The target is the hydrogenase maturation factor HypA from Archaea.

Target sequence: MEAMHEMSLALSLLDTIKKSLEGKNVKKLREITIEVGSLAMVNTEQLSFCFSIVAKGEIFSDMKLDIQKKEAVFRCISCLREVSSEELLSNCSFCGSSMEFISGDELILKRIKAEVEDA

Starting nanobody, numbered sequentially along the chain: DVQLVESGGGLVQAGGSLGLSCAASGTINSILSMGWYRQAPGKQREMVATSYEGFPPDYADSAKGRFTISRDNAKNTVYLQMNSLKPEDTAVYYCNYFFQDDELRFKYYWGQGTQVTVSS

The two are predicted to dock like this:
Amino acid sequence: MEAMHEMSLALSLLDTIKKSLEGKNVKKLREITIEVGSLAMVNTEQLSFCFSIVAKGEIFSDMKLDIQKKEAVFRCISCLREVSSEELLSNCSFCGSSMEFISGDELILKRIKAEVEDA
Amino acid sequence: DVQLVESGGGLVQAGGSLGLSCAASGTINSILSMGWYRQAPGKQREMVATSYEGFPPDYADSAKGRFTISRDNAKNTVYLQMNSLKPEDTAVYYCNYFFQDDELRFKYYWGQGTQVTVSS
């Protein structure tokens, strides 16, 4: 299956969401926000599709998956300028020195909006 | 901190076999995938094989039928058995883990790489 990575990730996200809701009387999930770095090697369109397949049940029926892409951040080892990029940067456009990777290779489950019933 | 250590690389004749292993050191909550990538000189890093929790492994076309990935969850270790090796398999092989740390964060970790050289 072409999207094996994204399907595995979707199932892992679903499991994580379910675990974070344990002990809560959740009526409905309204929105799930994830942040995906540009270098996280994730096809976000495929991830969204895979998640829609695995997120079954009434509590997901009207849920919106919000995928927020975040550019990777690099810093020049010489002039210390920071640059955001969707792609890997090797050299500083100002001084030609090497770039150091700072961030942008993570996927973060950032927020869960849910309707919870009173005890 | 988590560190990945590959082992098992080396020099082998074409048609031969090598077994690679990669173990994670440090505290890990759960591992969702463990895999192998390789990079030959002057080429981009490419996926070779990936083991997913609960799914069949994924292989690059160049690896199918010759390479077998397996994992030991108790030891946080992934293996790659490489058979029928060809000179074009010569590369630095990197293991790659994708796991959830102690927050709602999913991260990729890379090993330092192990050299595999296949002589004709």

All structures and changes in binding described here are computed predictions, and none has been checked by measurement.

## Trial 1: Positions 52 and 56

In the nanobody's CDR2, tyrosine 52 changes to leucine and proline 56 to phenylalanine. Tyr52 lies against the target's helical Met4, His5 and Ser8, while Pro56 grazes Met4. The variant is predicted to bind worse than the starting design, which remains the baseline. No reliable pose emerges, but losing either the flat ring or proline's rigidity could be responsible.

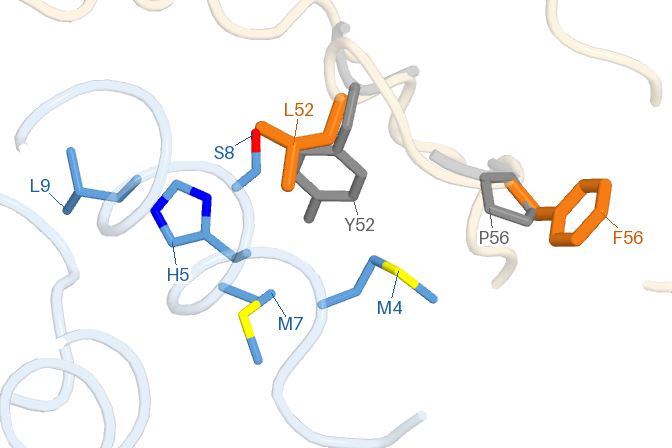
Tyrosine 52 to leucine and proline 56 to phenylalanine, overlaid on the earlier pose near Met4, His5 and Ser8, with old side chains gray, new ones orange and target residues blue. These views use one predicted model apiece and draw its polar contacts as dashes; the discussion ignores those that don't recur across predictions.

## Trial 2: Positions 52, 98, 106 and 108

Tyrosine 52 changes to phenylalanine and, in CDR3, phenylalanine 98 to valine, phenylalanine 106 to isoleucine and tyrosine 108 to arginine. Phe98 touches target Leu9; Phe106 covers target Ser12, Leu13, Thr16 and Leu107; Tyr108 hydrogen-bonds to target His5 and the Ala40 backbone. Predicted affinity is lower. The pose is uncertain, though stripping CDR3 of these rings plausibly costs packing.

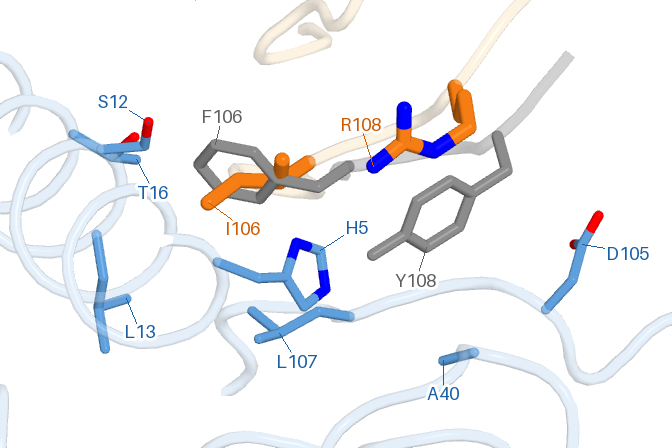
Phenylalanine 106 to isoleucine and tyrosine 108 to arginine, near target His5, Leu13 and Leu107.

## Trial 3: Positions 104 and 108

Leucine 104 changes to glutamate and tyrosine 108 to phenylalanine. Leu104 meets target Leu109 through packing and a backbone hydrogen bond, and Tyr108 rests on target Met41 beside its polar partners. The pair is predicted to be deleterious. With no dependable pose, a charge beside leucine and the missing hydroxyl are both possible causes.

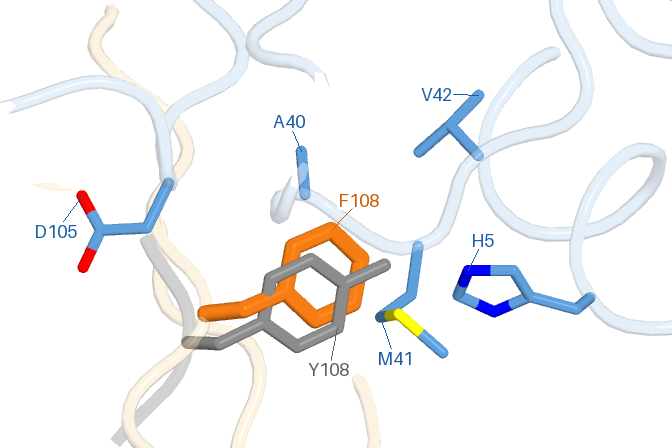
Tyrosine 108 to phenylalanine, near target His5, Ala40 and Met41.

## Trial 4: Positions 52 and 107

Tyrosine 52, on the target helix, changes to lysine, and lysine 107, salt-bridged to target Glu106, changes to asparagine. This variant is predicted to bind worse and cannot be placed with confidence. Lysine may be a poor substitute for the ring, and neutral asparagine cannot form a salt bridge.

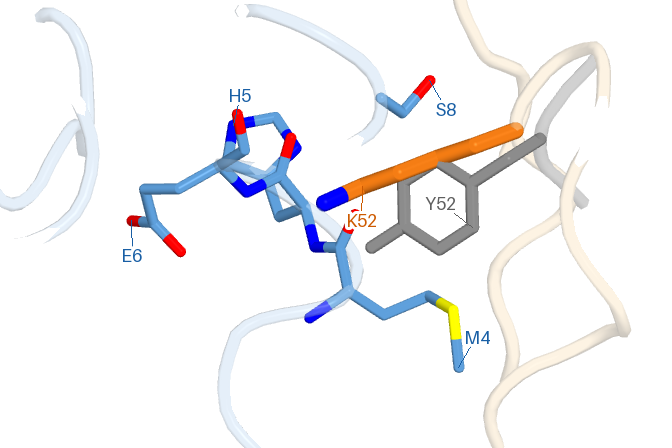
Tyrosine 52 to lysine, overlaid on the earlier pose near target Met4, His5 and Ser8.

## Trial 5: Positions 30 and 55

Serine 30 in CDR1 changes to arginine and phenylalanine 55 in CDR2 to leucine. Ser30 has no lasting contact, whereas Phe55 covers target Met4, Met7, Ser8 and Leu11. Predicted affinity is much higher, and this becomes the baseline. Arg30 forms a salt bridge with target Asp15, despite the target's positive Lys19 nearby. Leu55 keeps the ring's partners, and binder Lys107 now pairs with target Asp105. Added charge pairing and a better nonpolar fit may both contribute.

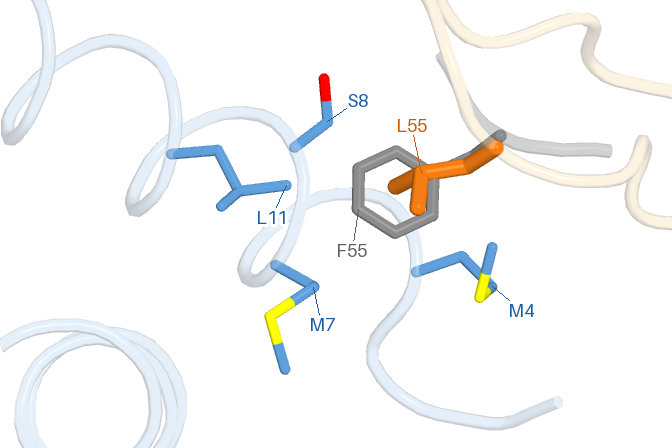
Phenylalanine 55 to leucine, beside target Met4, Met7, Ser8 and Leu11.

## Trial 6: Positions 98 and 106–108

Phenylalanine 98 changes to serine, phenylalanine 106 to isoleucine, lysine 107 to tyrosine and tyrosine 108 to leucine. The old rings contact target His5, Leu9, Leu13, Met41 and Leu107, and the lysine pairs with target Asp105. The set is predicted to be severely damaging. No convincing pose remains, perhaps because CDR3 gives up bulk, charge and hydrogen bonding together.

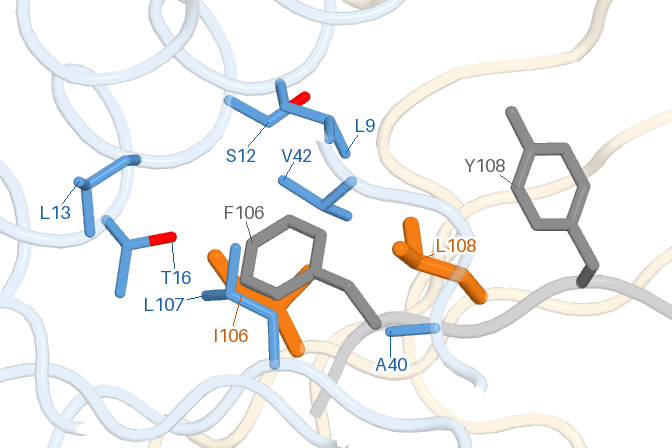
Phenylalanine 106 to isoleucine and tyrosine 108 to leucine, near target Leu9, Leu13 and Ala40.

## Trial 7: Positions 106 and 108

Phenylalanine 106 changes to tryptophan and tyrosine 108 to histidine. In the baseline, Phe106 touches target Leu9, Leu13 and Leu107, and Tyr108 touches target His5 and Met41. The variant is predicted to bind better and becomes the baseline. Trp106 also reaches target Thr16 and Leu109 and hydrogen-bonds to Ser12. His108 stays on target Met41 and hydrogen-bonds to the Ala40 backbone. The larger indole probably fills the space between helix and strand more completely, although its effect is not isolated.

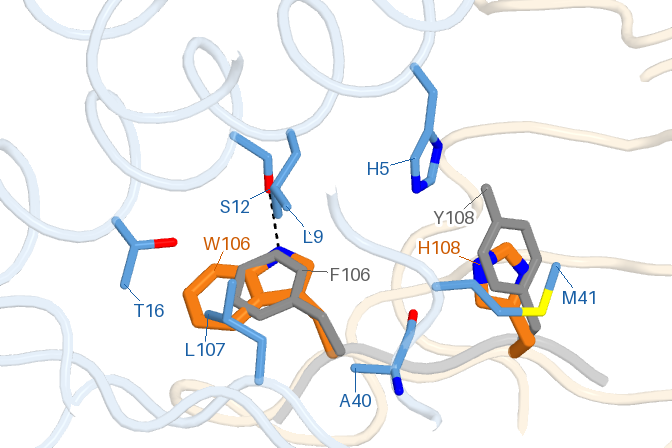
Phenylalanine 106 to tryptophan and tyrosine 108 to histidine, among target Leu9, Ser12, Met41 and Leu107.

## Trial 8: Positions 32 and 56

Leucine 32 in CDR1, which rests on target Ser12, changes to phenylalanine, and proline 56, on target Met4, to glutamine. Predicted affinity is much lower. Phe32 extends to target Ser8, but binder Tyr52 and Leu55 both lose that residue, and Gln56 hardly reaches the target. The ring may crowd CDR2 off the helix, or the loop may loosen without proline.

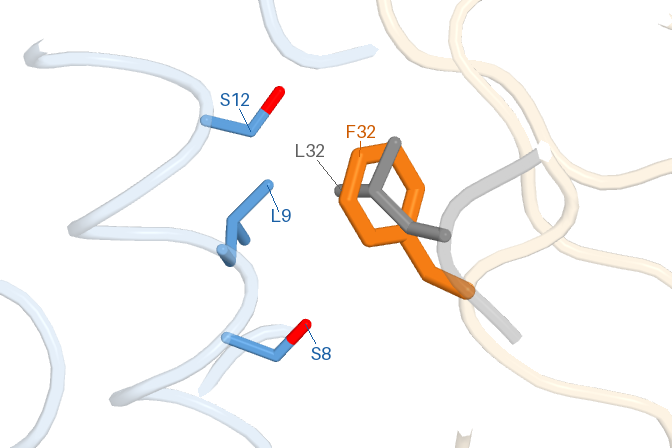
Leucine 32 to phenylalanine, beside target Ser8, Leu9 and Ser12.

## Trial 9: Positions 104 and 108

Leucine 104, against target Leu109, changes to alanine, and histidine 108, by target Ala40 and Met41, returns to tyrosine. The combination is predicted to be deleterious. Ala104 keeps the backbone bond but loses the packing, while Tyr108 hydrogen-bonds to target His5 instead of Ala40. Either difference could matter.

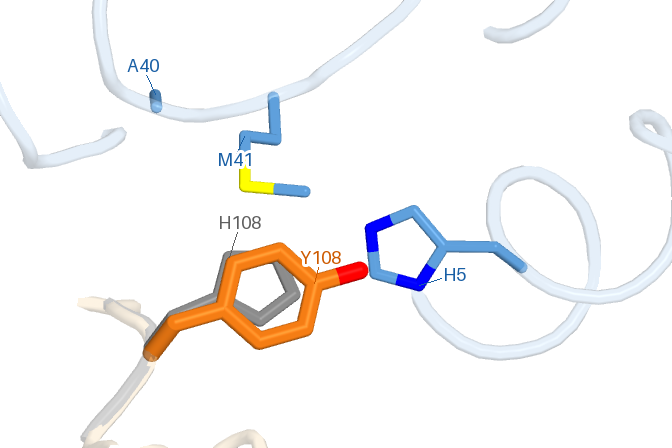
Histidine 108 to tyrosine, near target His5, Ala40 and Met41.

## Trial 10: Positions 30 and 55

Arginine 30, paired with target Asp15, changes to lysine, and leucine 55, on target Met4, Met7 and Ser8, to proline. The variant is predicted to bind worse. Lys30 only brushes the target, Pro55 retains just Met4, and neighboring CDR2 contacts disappear. Both side chains appear to lack the reach of those they replace.

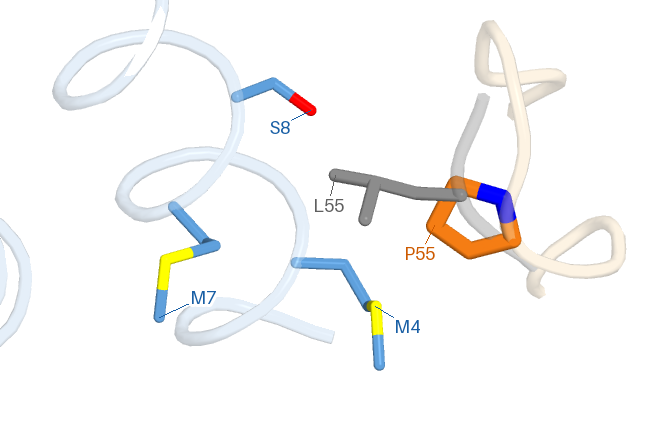
Leucine 55 to proline, near target Met4, Met7 and Ser8.

## Trial 11: Positions 55 and 58

Leucine 55, on the same helical patch, changes to isoleucine, and aspartate 58 in CDR2 to lysine. Asp58 hydrogen-bonds to the backbone of target Met1. Predicted affinity falls sharply. Ile55 holds only target Met4, and Lys58 loses the hydrogen bond and merely skims target Glu2. Isoleucine branches closer to the backbone than leucine, which may spoil the fit, though the charge reversal could also contribute.

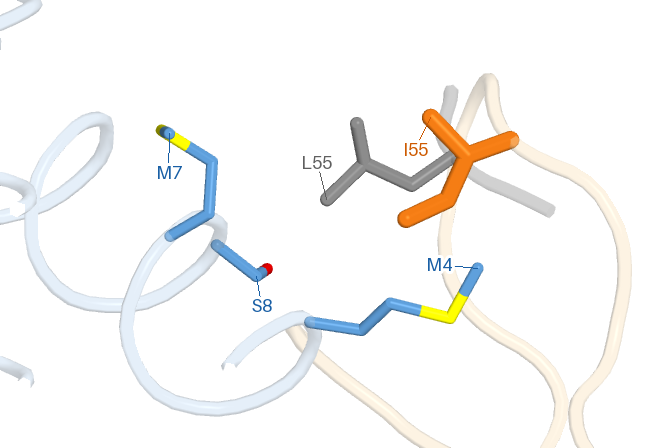
Leucine 55 to isoleucine, near target Met4, Met7 and Ser8.

## Trial 12: Positions 58 and 98

Aspartate 58, bonded to target Met1, changes to glutamate, and phenylalanine 98, against target His5 and Leu9, to leucine. The pair is predicted to be beneficial and enters the baseline. Leu98 keeps target Leu9, and binder Leu55 regains target Leu11. Glu58, however, loses the hydrogen bond and approaches the like-charged target Glu2, so the contacts do not readily explain the gain.

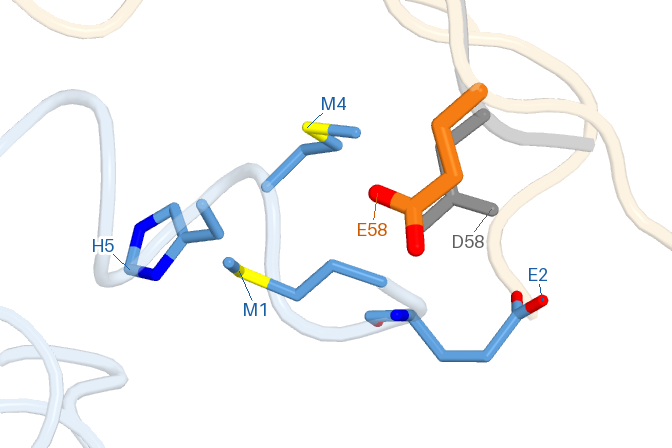
Aspartate 58 to glutamate, near target Met1, Glu2 and Met4.

## Trial 13: Positions 57, 99, 103 and 104

Proline 57 changes to threonine, phenylalanine 99 to isoleucine, glutamate 103 to arginine and leucine 104 to alanine. Only Leu104 has a stable target partner, Leu109. The variant is predicted to bind better, and all four replacements join the baseline. Ala104 keeps both backbone bond and packing, and the others still make no consistent contact, leaving the improvement unexplained. Alanine's acceptance here hints that the return to tyrosine mattered in trial 9.

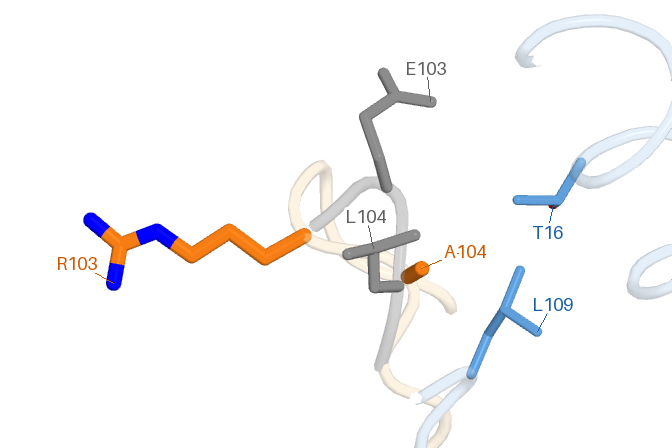
Leucine 104 to alanine and glutamate 103 to arginine, near target Thr16 and Leu109.

## Trial 14: Positions 52 and 56

Tyrosine 52 changes to serine and proline 56 to leucine. Tyr52 covers target Met4, His5 and Ser8 and now hydrogen-bonds to the His5 backbone, while Pro56 is marginal. The replacements are predicted to be strongly deleterious. Leu56 reaches target Met4, but Ser52 scarcely touches the helix and binder Leu55 loses most of its packing. The ring may help seat the whole loop.

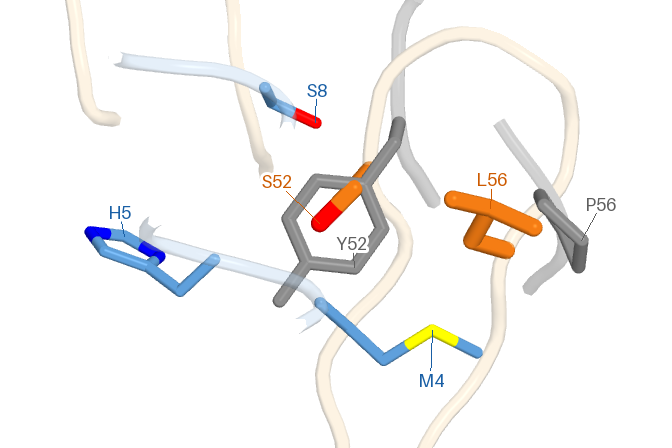
Tyrosine 52 to serine and proline 56 to leucine, near target Met4, His5 and Ser8.

## Trial 15: Positions 32 and 106

Leucine 32, on target Ser12, changes to tyrosine, and tryptophan 106, spanning the target's helix and strand, to valine. The variant is predicted to bind far worse. Tyr32 gains a hydrogen bond to target Asp15, but Val106 keeps only target Ser12 and the backbone bond to Leu107. Valine is probably too small to cover the target's leucines, though a ring at 32 is also suspect.

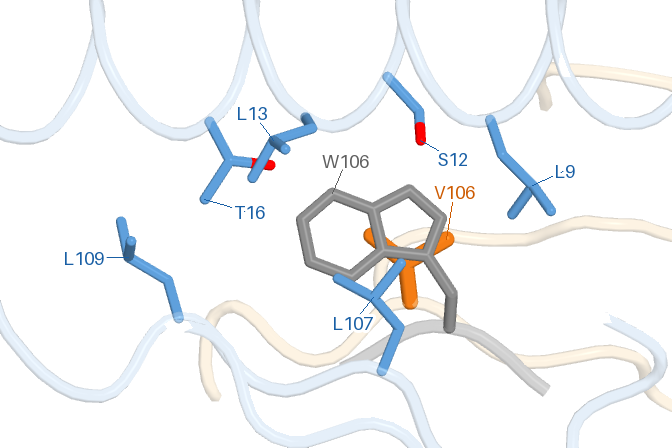
Tryptophan 106 to valine, among target Leu9, Leu13, Leu107 and Leu109.

## Trial 16: Positions 104 and 107

Alanine 104, on target Leu109, changes to glycine, and lysine 107, paired with target Asp105, to arginine. The pair is predicted to be neutral, so the baseline stands. Gly104 keeps only the backbone bond, while Arg107 bridges target Asp105 and Glu106. The effects may be small or may cancel.

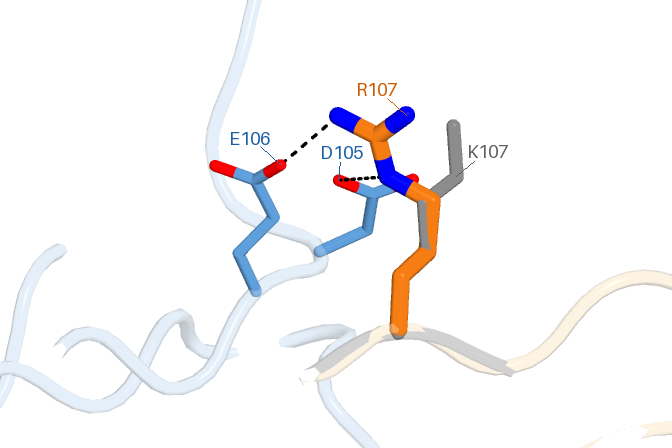
Lysine 107 to arginine, beside target Asp105 and Glu106.

## Trial 17: Positions 52 and 58

Tyrosine 52, bonded to the target His5 backbone, changes to phenylalanine, and glutamate 58, now against target Met4, returns to aspartate. The replacements are predicted to be tolerated without gain and are not kept. Phe52 preserves the packing without the hydrogen bond, and Asp58 just grazes target Met1. The ring seems to matter more than its hydroxyl.

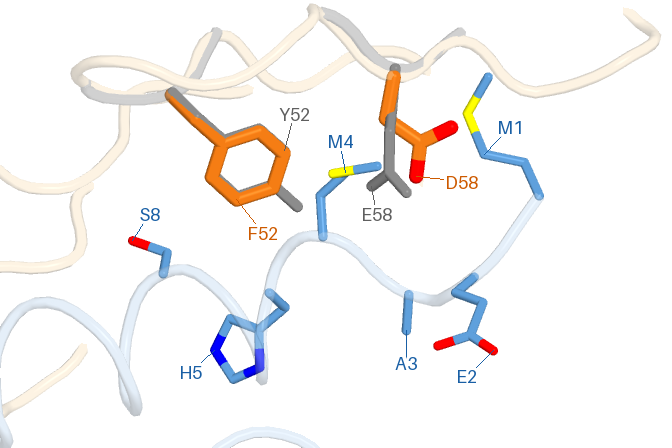
Tyrosine 52 to phenylalanine and glutamate 58 to aspartate, near target Met1, Met4, His5 and Ser8.

## Trial 18: Positions 52 and 100

Tyrosine 52, on target Met4, His5 and Ser8, changes to valine, and glutamine 100, hydrogen-bonded to target Thr16, to threonine. Predicted affinity is far lower. Both new residues make only glancing contact, and binder Leu55 and Leu98 lose packing too. The shorter side chains probably cannot reach the helix properly.

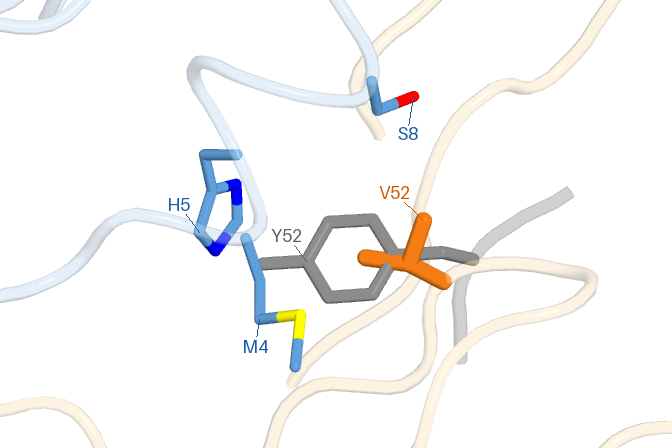
Tyrosine 52 to valine, near target Met4, His5 and Ser8.

## The resulting design

The best design comes from trial 13 and carries the replacements from trials 5, 7, 12 and 13. It is predicted to bind far better than the starting nanobody, with a confidently modelled interface.

Final sequence: DVQLVESGGGLVQAGGSLGLSCAASGTINRILSMGWYRQAPGKQREMVATSYEGLPTEYADSAKGRFTISRDNAKNTVYLQMNSLKPEDTAVYYCNYLIQDDRARWKHYWGQGTQVTVSS

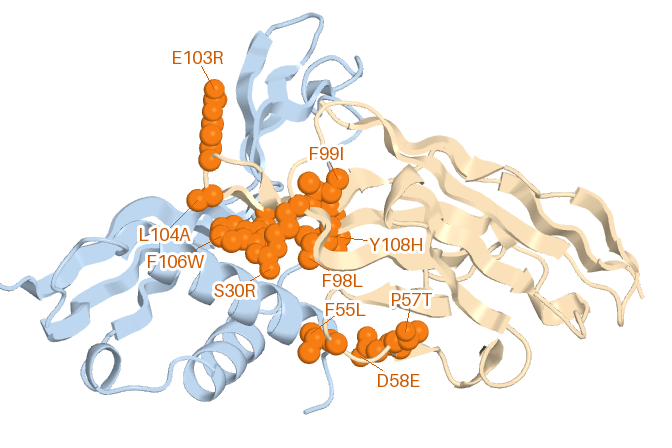
The final complex, with the target pale blue, the binder pale orange and side chains that differ from the start as orange spheres.

## What HypA asks of a binder

Because replacements were always combined, individual preferences are inferences. Along the target helix from Met4 to Thr16, the predictions favor an aromatic ring at binder position 52, leucine at 32, 55 and 98, arginine at 30 facing target Asp15, and glutamine at 100 facing target Thr16.

At the target strand, they favor backbone hydrogen bonds from binder positions 104 and 106, with tryptophan at 106 reaching across to the helix. Position 104 can be small. Positive side chains at 105 and 107 suit target Glu106 and Asp105, while binder His108 and framework Trp110 cover target Met41.

The predictions discourage nonaromatic residues at 52 or 106, isoleucine or proline at 55, rings at 32, and loss of proline at 56 or of the positive charge at 107.